How can a small antibody domain grip a surface where greasy side chains lie among charged groups and exposed backbone? Burying the first can pay, but burying the others costs energy unless they find polar partners. That is the problem posed by this target, a putative DNA binding protein from Enterobacterales.

Target sequence: MNPERLKSARKTAKLSQEKLGVMAGIDEATARSRVSQYEKGFHTPSFELVKKFAMILNVPECYFYIVDDVFAAAVLQMYYTHQVPFLQHPDYEKLKQAEKLVDQLQKLIVELTNNSLR

Starting nanobody: QVQLVESGGGLVQAGGSLKVSCAASGRTFGIGLMAWFRQAPGKEREFVSGIFRDGDAVYADSVKGRFTISRDNTKNTVSLQMDSLKPEDTAVYYCAAFRAPNPGYSPDDPPVYWGQGTQVTVSS

Computed backbone of the complex, before any changes:
Amino acid sequence: MNPERLKSARKTAKLSQEKLGVMAGIDEATARSRVSQYEKGFHTPSFELVKKFAMILNVPECYFYIVDDVFAAAVLQMYYTHQVPFLQHPDYEKLKQAEKLVDQLQKLIVELTNNSLR
Amino acid sequence: QVQLVESGGGLVQAGGSLKVSCAASGRTFGIGLMAWFRQAPGKEREFVSGIFRDGDAVYADSVKGRFTISRDNTKNTVSLQMDSLKPEDTAVYYCAAFRAPNPGYSPDDPPVYWGQGTQVTVSS
Repeated sequence: MNPERLKSARKTAKLSQEKLGVMAGIDEATARSRVSQYEKGFHTPSFELVKKFAMILNVPECYFYIVDDVFAAAVLQMYYTHQVPFLQHPDYEKLKQAEKLVDQLQKLIVELTNNSLR
Repeated sequence: QVQLVESGGGLVQAGGSLKVSCAASGRTFGIGLMAWFRQAPGKEREFVSGIFRDGDAVYADSVKGRFTISRDNTKNTVSLQMDSLKPEDTAVYYCAAFRAPNPGYSPDDPPVYWGQGTQVTVSS
């Protein structure tokens, strides 16, 4: 795990080391020191603990394993905006167009089939 | 969207017990952590207890051994049984739901959903 990713994500979430650790299930007596050691690279959290950190901090688990700072920032931006190309279905634009056409057809059908009870 | 509704707050004597519950509705599949926070007047909101989808429960030290969190995934409810209540437990208790990382969520969905809060008052 890249320790700077944990620290950066925690600061963005505005959580203390103690609060993050307690929320992730670390004993409160050691939560601050254990999270501090993870953020300094002295110890590596288990993958189960990393999954809890990712959930609490609202980052994808992969973020913690990216070495390059520019790529890590790009991954976060794609994650938050859902503009990651590999996550977009190839037919997404076709789906959007189909939804628009269905809406137009539904409006036309209502107009053509509307009765005098209105 | 996820809507959270708390219930079960009220007034209780010191040493007494109270149970608060939170019902989640809407798009609940992506909720990975349900939690209780509390805020006393003039204090910051603090973490009380949480329960992950797999049933792992976590507690702040101030409530360990006195409070018990449970989760019913079929009813999408989380409950906090509060025993041996003390005047310092007096606060507004908020239910919170943390979404799991999931590409199916809209960019407009918040990472954490909050309830309206329920008042718990412990008289001496």

All structures and outcomes here are computed predictions, not measurements. Numbering runs sequentially along each chain, not by an antibody scheme. Each trial mutates the parent, the best binder so far.

The starting design has no reliable placement on the target, so its residues have no assignable contacts. What does tyrosine in place of Phe98, in CDR3, do? Computed binding goes down. The variant also lacks a dependable pose, so contacts cannot explain the cost of the added hydroxyl.

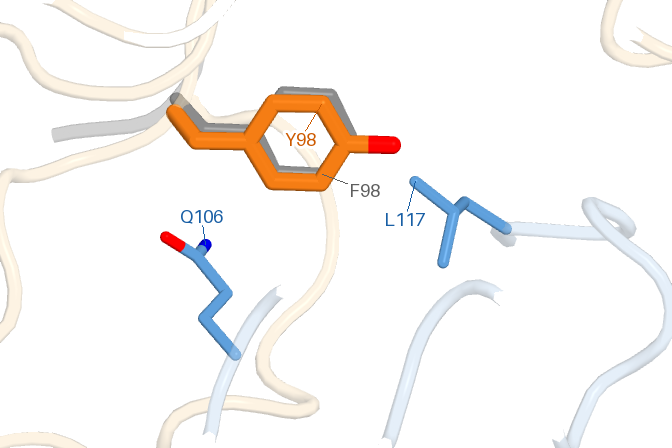
Tyrosine (orange) in place of Phe98 (gray), with target Gln106 and Leu117 (blue) and the parent overlaid on the new pose. Throughout, dashed lines are the polar contacts of just the one model drawn; the description keeps to bonds found in a majority of the models.

What about isoleucine in place of Leu33, which moves a side-chain branch in CDR1? It is disfavored by the calculation. No trustworthy pose emerges to show why.

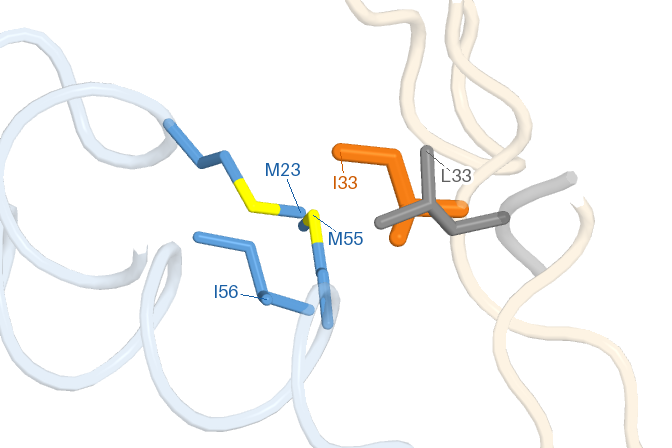
Isoleucine in place of Leu33, with target Met23, Met55 and Ile56.

How does the binder fare with asparagine in place of Val58 in CDR2, plus phenylalanine in place of Tyr105 and isoleucine in place of Pro111 in CDR3? It is predicted to bind more weakly. Its placement stays uncertain, and no single mutation can be blamed.

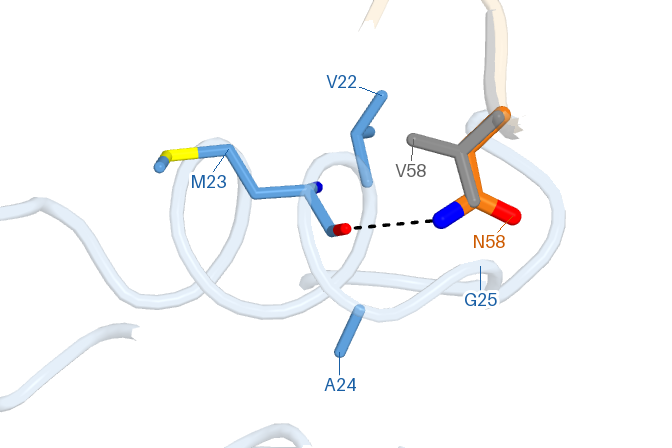
Asparagine in place of Val58, with target Val22 through Gly25 and the parent overlaid on the new pose.

What follows from alanine in place of Gly32 and methionine in place of Leu33 in CDR1, with asparagine in place of Ser106 in CDR3? This variant is expected to be a weaker binder, again with no reliable contacts to interpret.

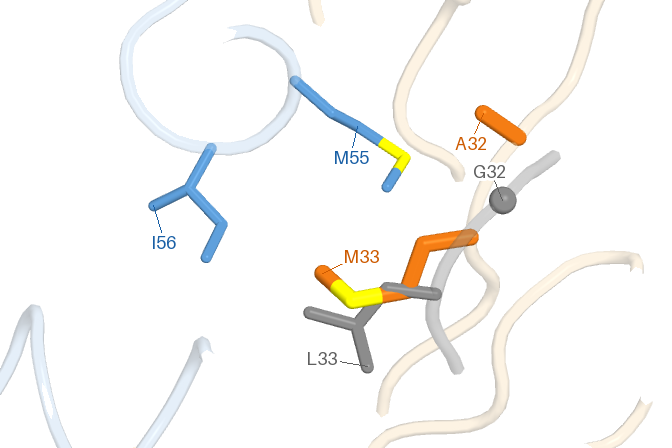
Methionine in place of Leu33 and alanine in place of Gly32, with target Met55 and Ile56.

What happens with isoleucine in place of Pro101, removing a rigid ring from CDR3? Computed binding falls, and no settled pose offers a reason. The starting design is still the parent.

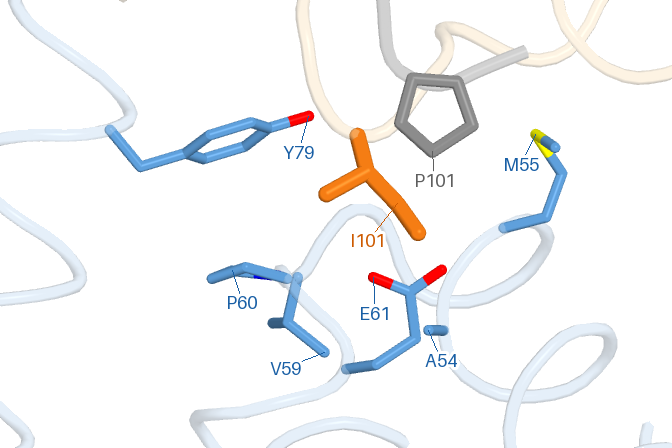
Isoleucine in place of Pro101, with target Ala54, Met55 and Tyr79.

How does aspartate in place of Ala100, adding a negative charge to CDR3, compare? It is favored by the calculation and carried forward. The binder now adopts a credible pose, in which Asp100 only grazes target Met55. So slight a contact explains little, and the aspartate may instead influence the loop's shape.

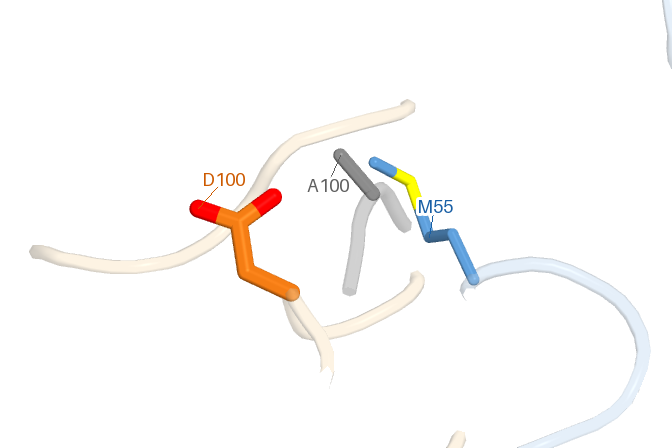
Aspartate in place of Ala100, with target Met55.

In this parent, CDR1's Gly26 has no lasting contact, while in CDR3 Arg99 brushes target Met55 and Pro103 rests against target Tyr79 and Leu87, its backbone hydrogen bonding to target His82. What comes of alanine in place of Gly26, tyrosine in place of Arg99 and phenylalanine in place of Pro103?

Computed binding is essentially unchanged, and the parent stays. Ala26 skims target Glu99, Tyr99 skims target Met55 and Tyr92, and Phe103 has no steady partner. Binder Phe52 gains target Met55, and binder Tyr105 gains target Tyr79 and Tyr80. Meanwhile binder Phe98 leaves target Met55 and Ile56, and binder Pro101 leaves target Glu61. Gains and losses plausibly cancel.

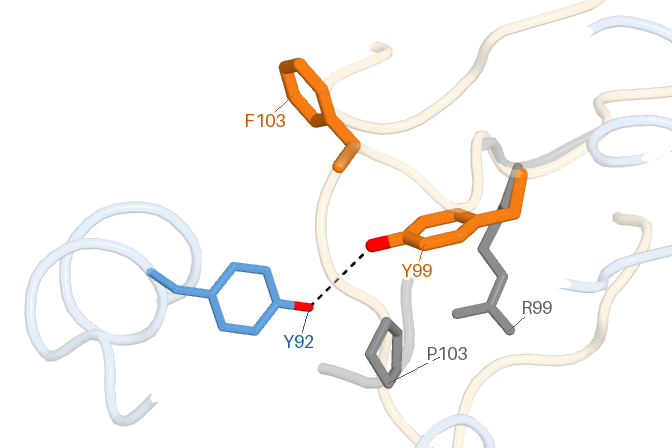
Phenylalanine in place of Pro103 and tyrosine in place of Arg99, with target Tyr92 and the parent overlaid on the new pose.

CDR1's Arg27 forms a salt bridge with target Glu99, CDR2's Val58 lies against target Gly25, and CDR3's Ser106 just reaches target His82. What is the effect of lysine in place of Arg27, threonine in place of Val58 and tryptophan in place of Ser106?

The variant is predicted to bind more tightly, and all three mutations are kept. Thr58 hydrogen bonds to the backbone of target Val22 and nestles against target Met23, while binder Phe52 gains target Ala24. Lys27 has no steady contact, Trp106 only grazes target His82, and binder Pro101 and Pro103 lose target Glu61 and Tyr79, respectively. Threonine keeps valine's branched shape while offering a hydroxyl to exposed backbone, a plausible benefit that this trial does not isolate.

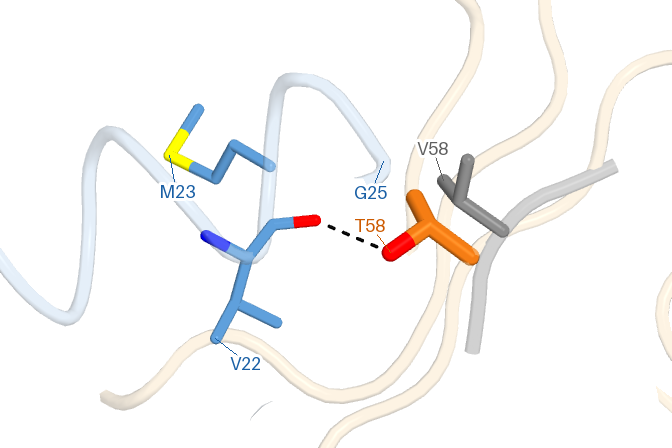
Threonine in place of Val58, with target Val22, Met23 and Gly25.

CDR2's Tyr59 and CDR3's Arg99 and Pro107 lightly touch target Val22, Met55 and His82, respectively. What results from phenylalanine in place of Tyr59, phenylalanine in place of Arg99 and glycine in place of Pro107? Computed binding drops sharply, and the binder can no longer be placed reliably. Flexible glycine may loosen CDR3, though either other mutation could contribute.

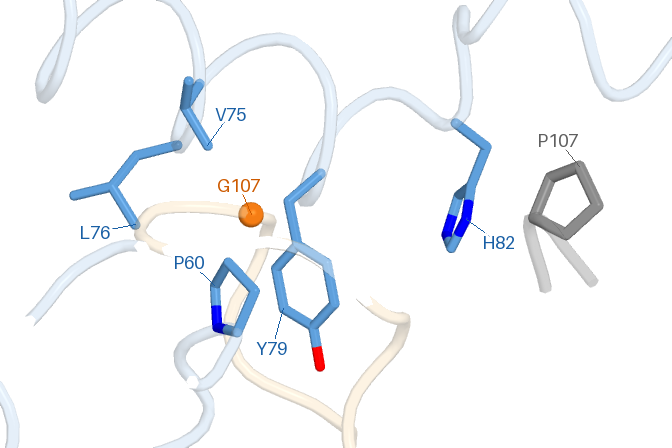
Glycine in place of Pro107, overlaid on the parent's pose, with target Pro60, Tyr79 and His82.

Neither Gly104 nor Tyr105 in CDR3 keeps contact with the target. What do arginine in place of Gly104 and leucine in place of Tyr105 bring? The result is expected to be a stronger binder and becomes the parent. Arg104 lies along target Leu87 and Gln88 and forms a backbone-to-backbone hydrogen bond with target His89, while Leu105 brushes target His82 and Gln88. Engaging this target loop probably helps, although the two mutations are not tested separately.

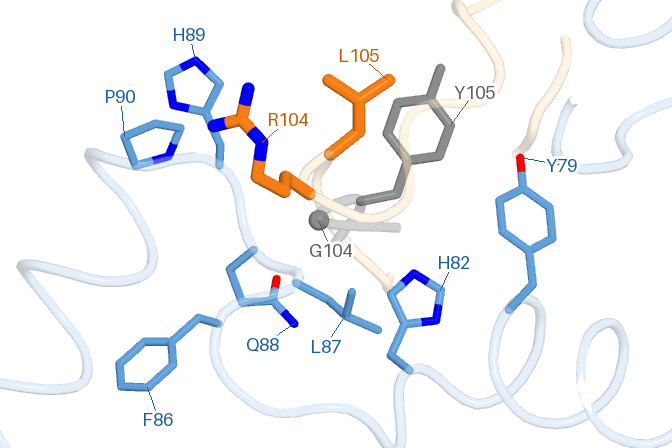
Arginine in place of Gly104 and leucine in place of Tyr105, with target His82, Leu87, Gln88 and His89.

CDR3's Pro111 sits against target Asn58. How does threonine in place of Pro111 perform? It is strongly disfavored by the calculation. Thr111 meets the same residue, so the contacts do not explain the result. Proline's restraint on the backbone may be what matters.

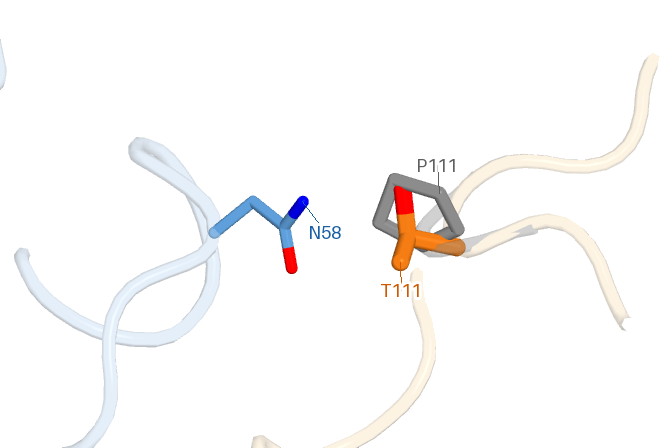
Threonine in place of Pro111, with target Asn58.

Binder Pro101 now fits against target Ala54, Met55 and Tyr79. What does isoleucine in place of Pro101 do in this setting? The variant is predicted to bind far more weakly. Yet Ile101 keeps those partners and adds target Pro60 and Glu61, while binder Lys27 reaches target Glu99. More contact need not mean a better fit: the compact ring probably suits this space or holds the loop in shape.

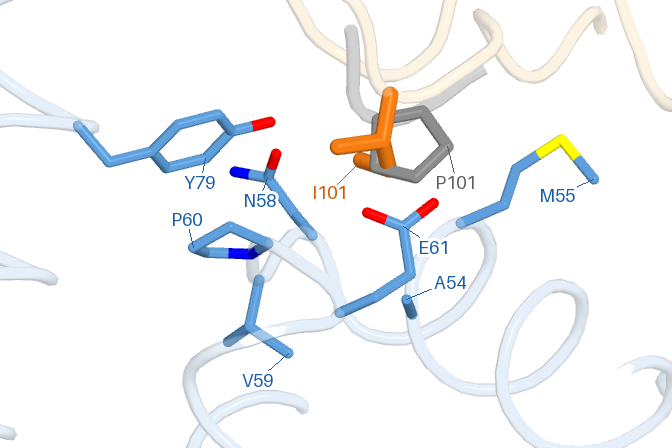
Isoleucine in place of Pro101, with target Ala54, Met55, Pro60, Glu61 and Tyr79.

With Pro101 seated as before, CDR3's Asn102 grazes target Tyr79 and its Pro107 leans on target Tyr92. What about methionine in place of Pro101, valine in place of Asn102 and leucine in place of Pro107? Computed binding falls steeply, and no dependable pose remains. Removing two prolines may disorganize the loop, but the individual effects are unknown.

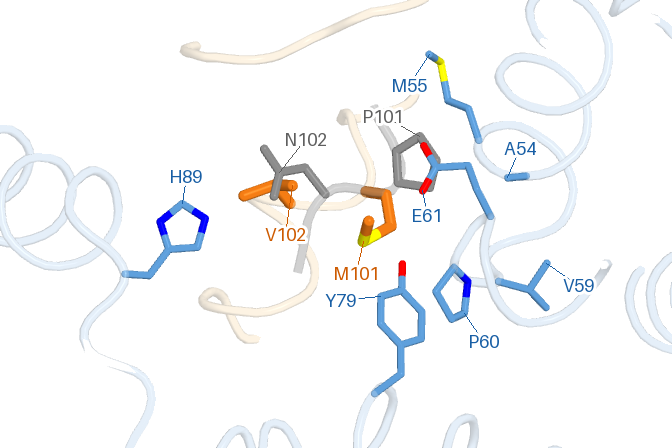
Methionine in place of Pro101 and valine in place of Asn102, with target Met55, Tyr79 and His89.

CDR2's Phe52 contacts target Ala24 and Lys52, while binder Asp100 skims target Met55 beside the seated Pro101. How does the calculation treat tyrosine in place of Phe52, glutamate in place of Asp100 and histidine in place of Pro101?

It heavily disfavors them, and the pose shifts. Tyr52 keeps target Lys52 and hydrogen bonds to the backbone of target Met23, while Glu100 still skims target Met55. His101 contacts target Ala54, Met55, Asn58 and Tyr79, hydrogen bonding to that tyrosine and to the backbone of target Ala54 and Val59. Binder Arg104 loses target Leu87. The new bonds may not repay the cost of burying polar groups and losing the proline.

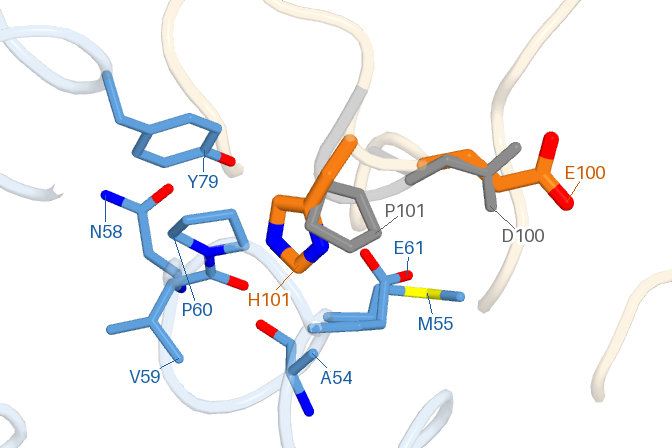
Histidine in place of Pro101 and glutamate in place of Asp100, with target Ala54, Met55, Val59 and Tyr79.

CDR1's Phe29 brushes target His89, CDR2's Asp56 forms a salt bridge with target Lys52, and CDR3's Arg104 holds target Leu87 through His89. What follows from threonine in place of Phe29, tyrosine in place of Asp56 and tyrosine in place of Arg104?

This variant is expected to be a much weaker binder. Thr29 has no steady partner. Tyr56 rests on target Gly25 and Lys52, hydrogen bonding to the glycine's backbone, and Tyr104 covers target Leu87 through His89 without the earlier backbone bond. Binder Thr58 moves its hydrogen bond from target Val22 to Met23 and meets target Gly25, the backbone of binder Leu105 bonds to target His82, and binder Phe98 loses target Met55. Losing the salt bridge and backbone pairing may outweigh these gains.

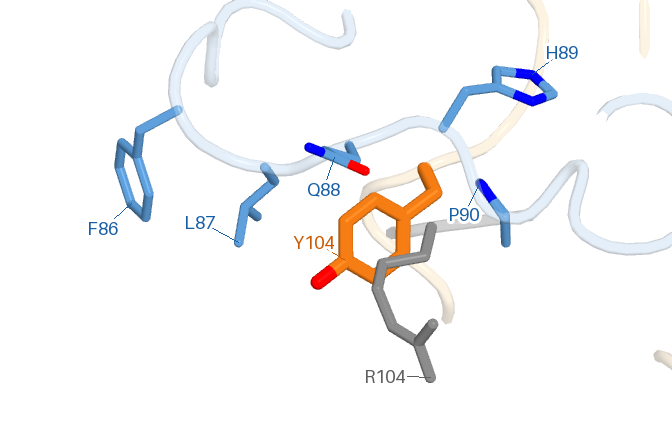
Tyrosine in place of Arg104, with target Phe86 through Pro90.

The best design therefore carries Lys27, Thr58, Asp100, Arg104, Leu105 and Trp106. It is predicted to bind far more tightly than the start, with moderate confidence in its modelled interface.

Final sequence: QVQLVESGGGLVQAGGSLKVSCAASGKTFGIGLMAWFRQAPGKEREFVSGIFRDGDATYADSVKGRFTISRDNTKNTVSLQMDSLKPEDTAVYYCAAFRDPNPRLWPDDPPVYWGQGTQVTVSS

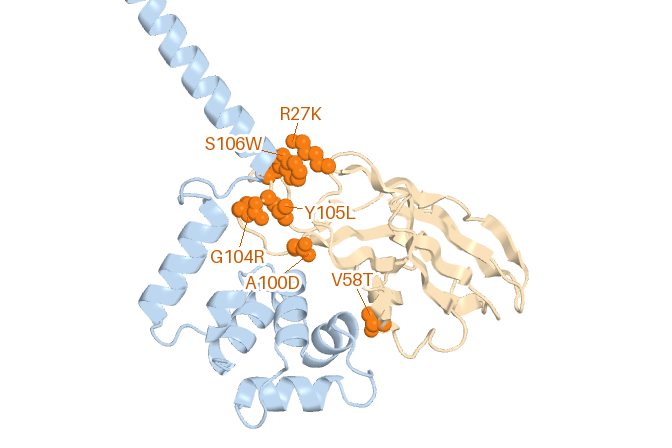
The final complex, with the target pale blue, the binder pale orange and the mutated side chains as orange spheres.

What, then, does this target want? The predictions favor a nonpolar center: binder Phe47, Phe52 and Phe98 over target Val22 through Ala24, Met55 and Ile56, with compact Pro101 against target Ala54, Met55 and Tyr79. Around it, they favor a small hydroxyl-bearing residue at binder position 58, an acid at 56 for target Lys52, and arginine at 104 along the target loop, though these preferences come from combined mutations. In the final model, framework Lys64 also pairs with target Asp27, and binder Pro103, Trp106, Pro107 and Pro111 meet target Tyr79, His89, Tyr92 and Asn58, respectively. Framework Asp61 contacts target Glu28 despite their like charges.

The predictions argue against replacing Pro101 or Pro111 and, less directly, Pro107. They also discourage trading matched polar partners for bulkier side chains that merely touch more of the target.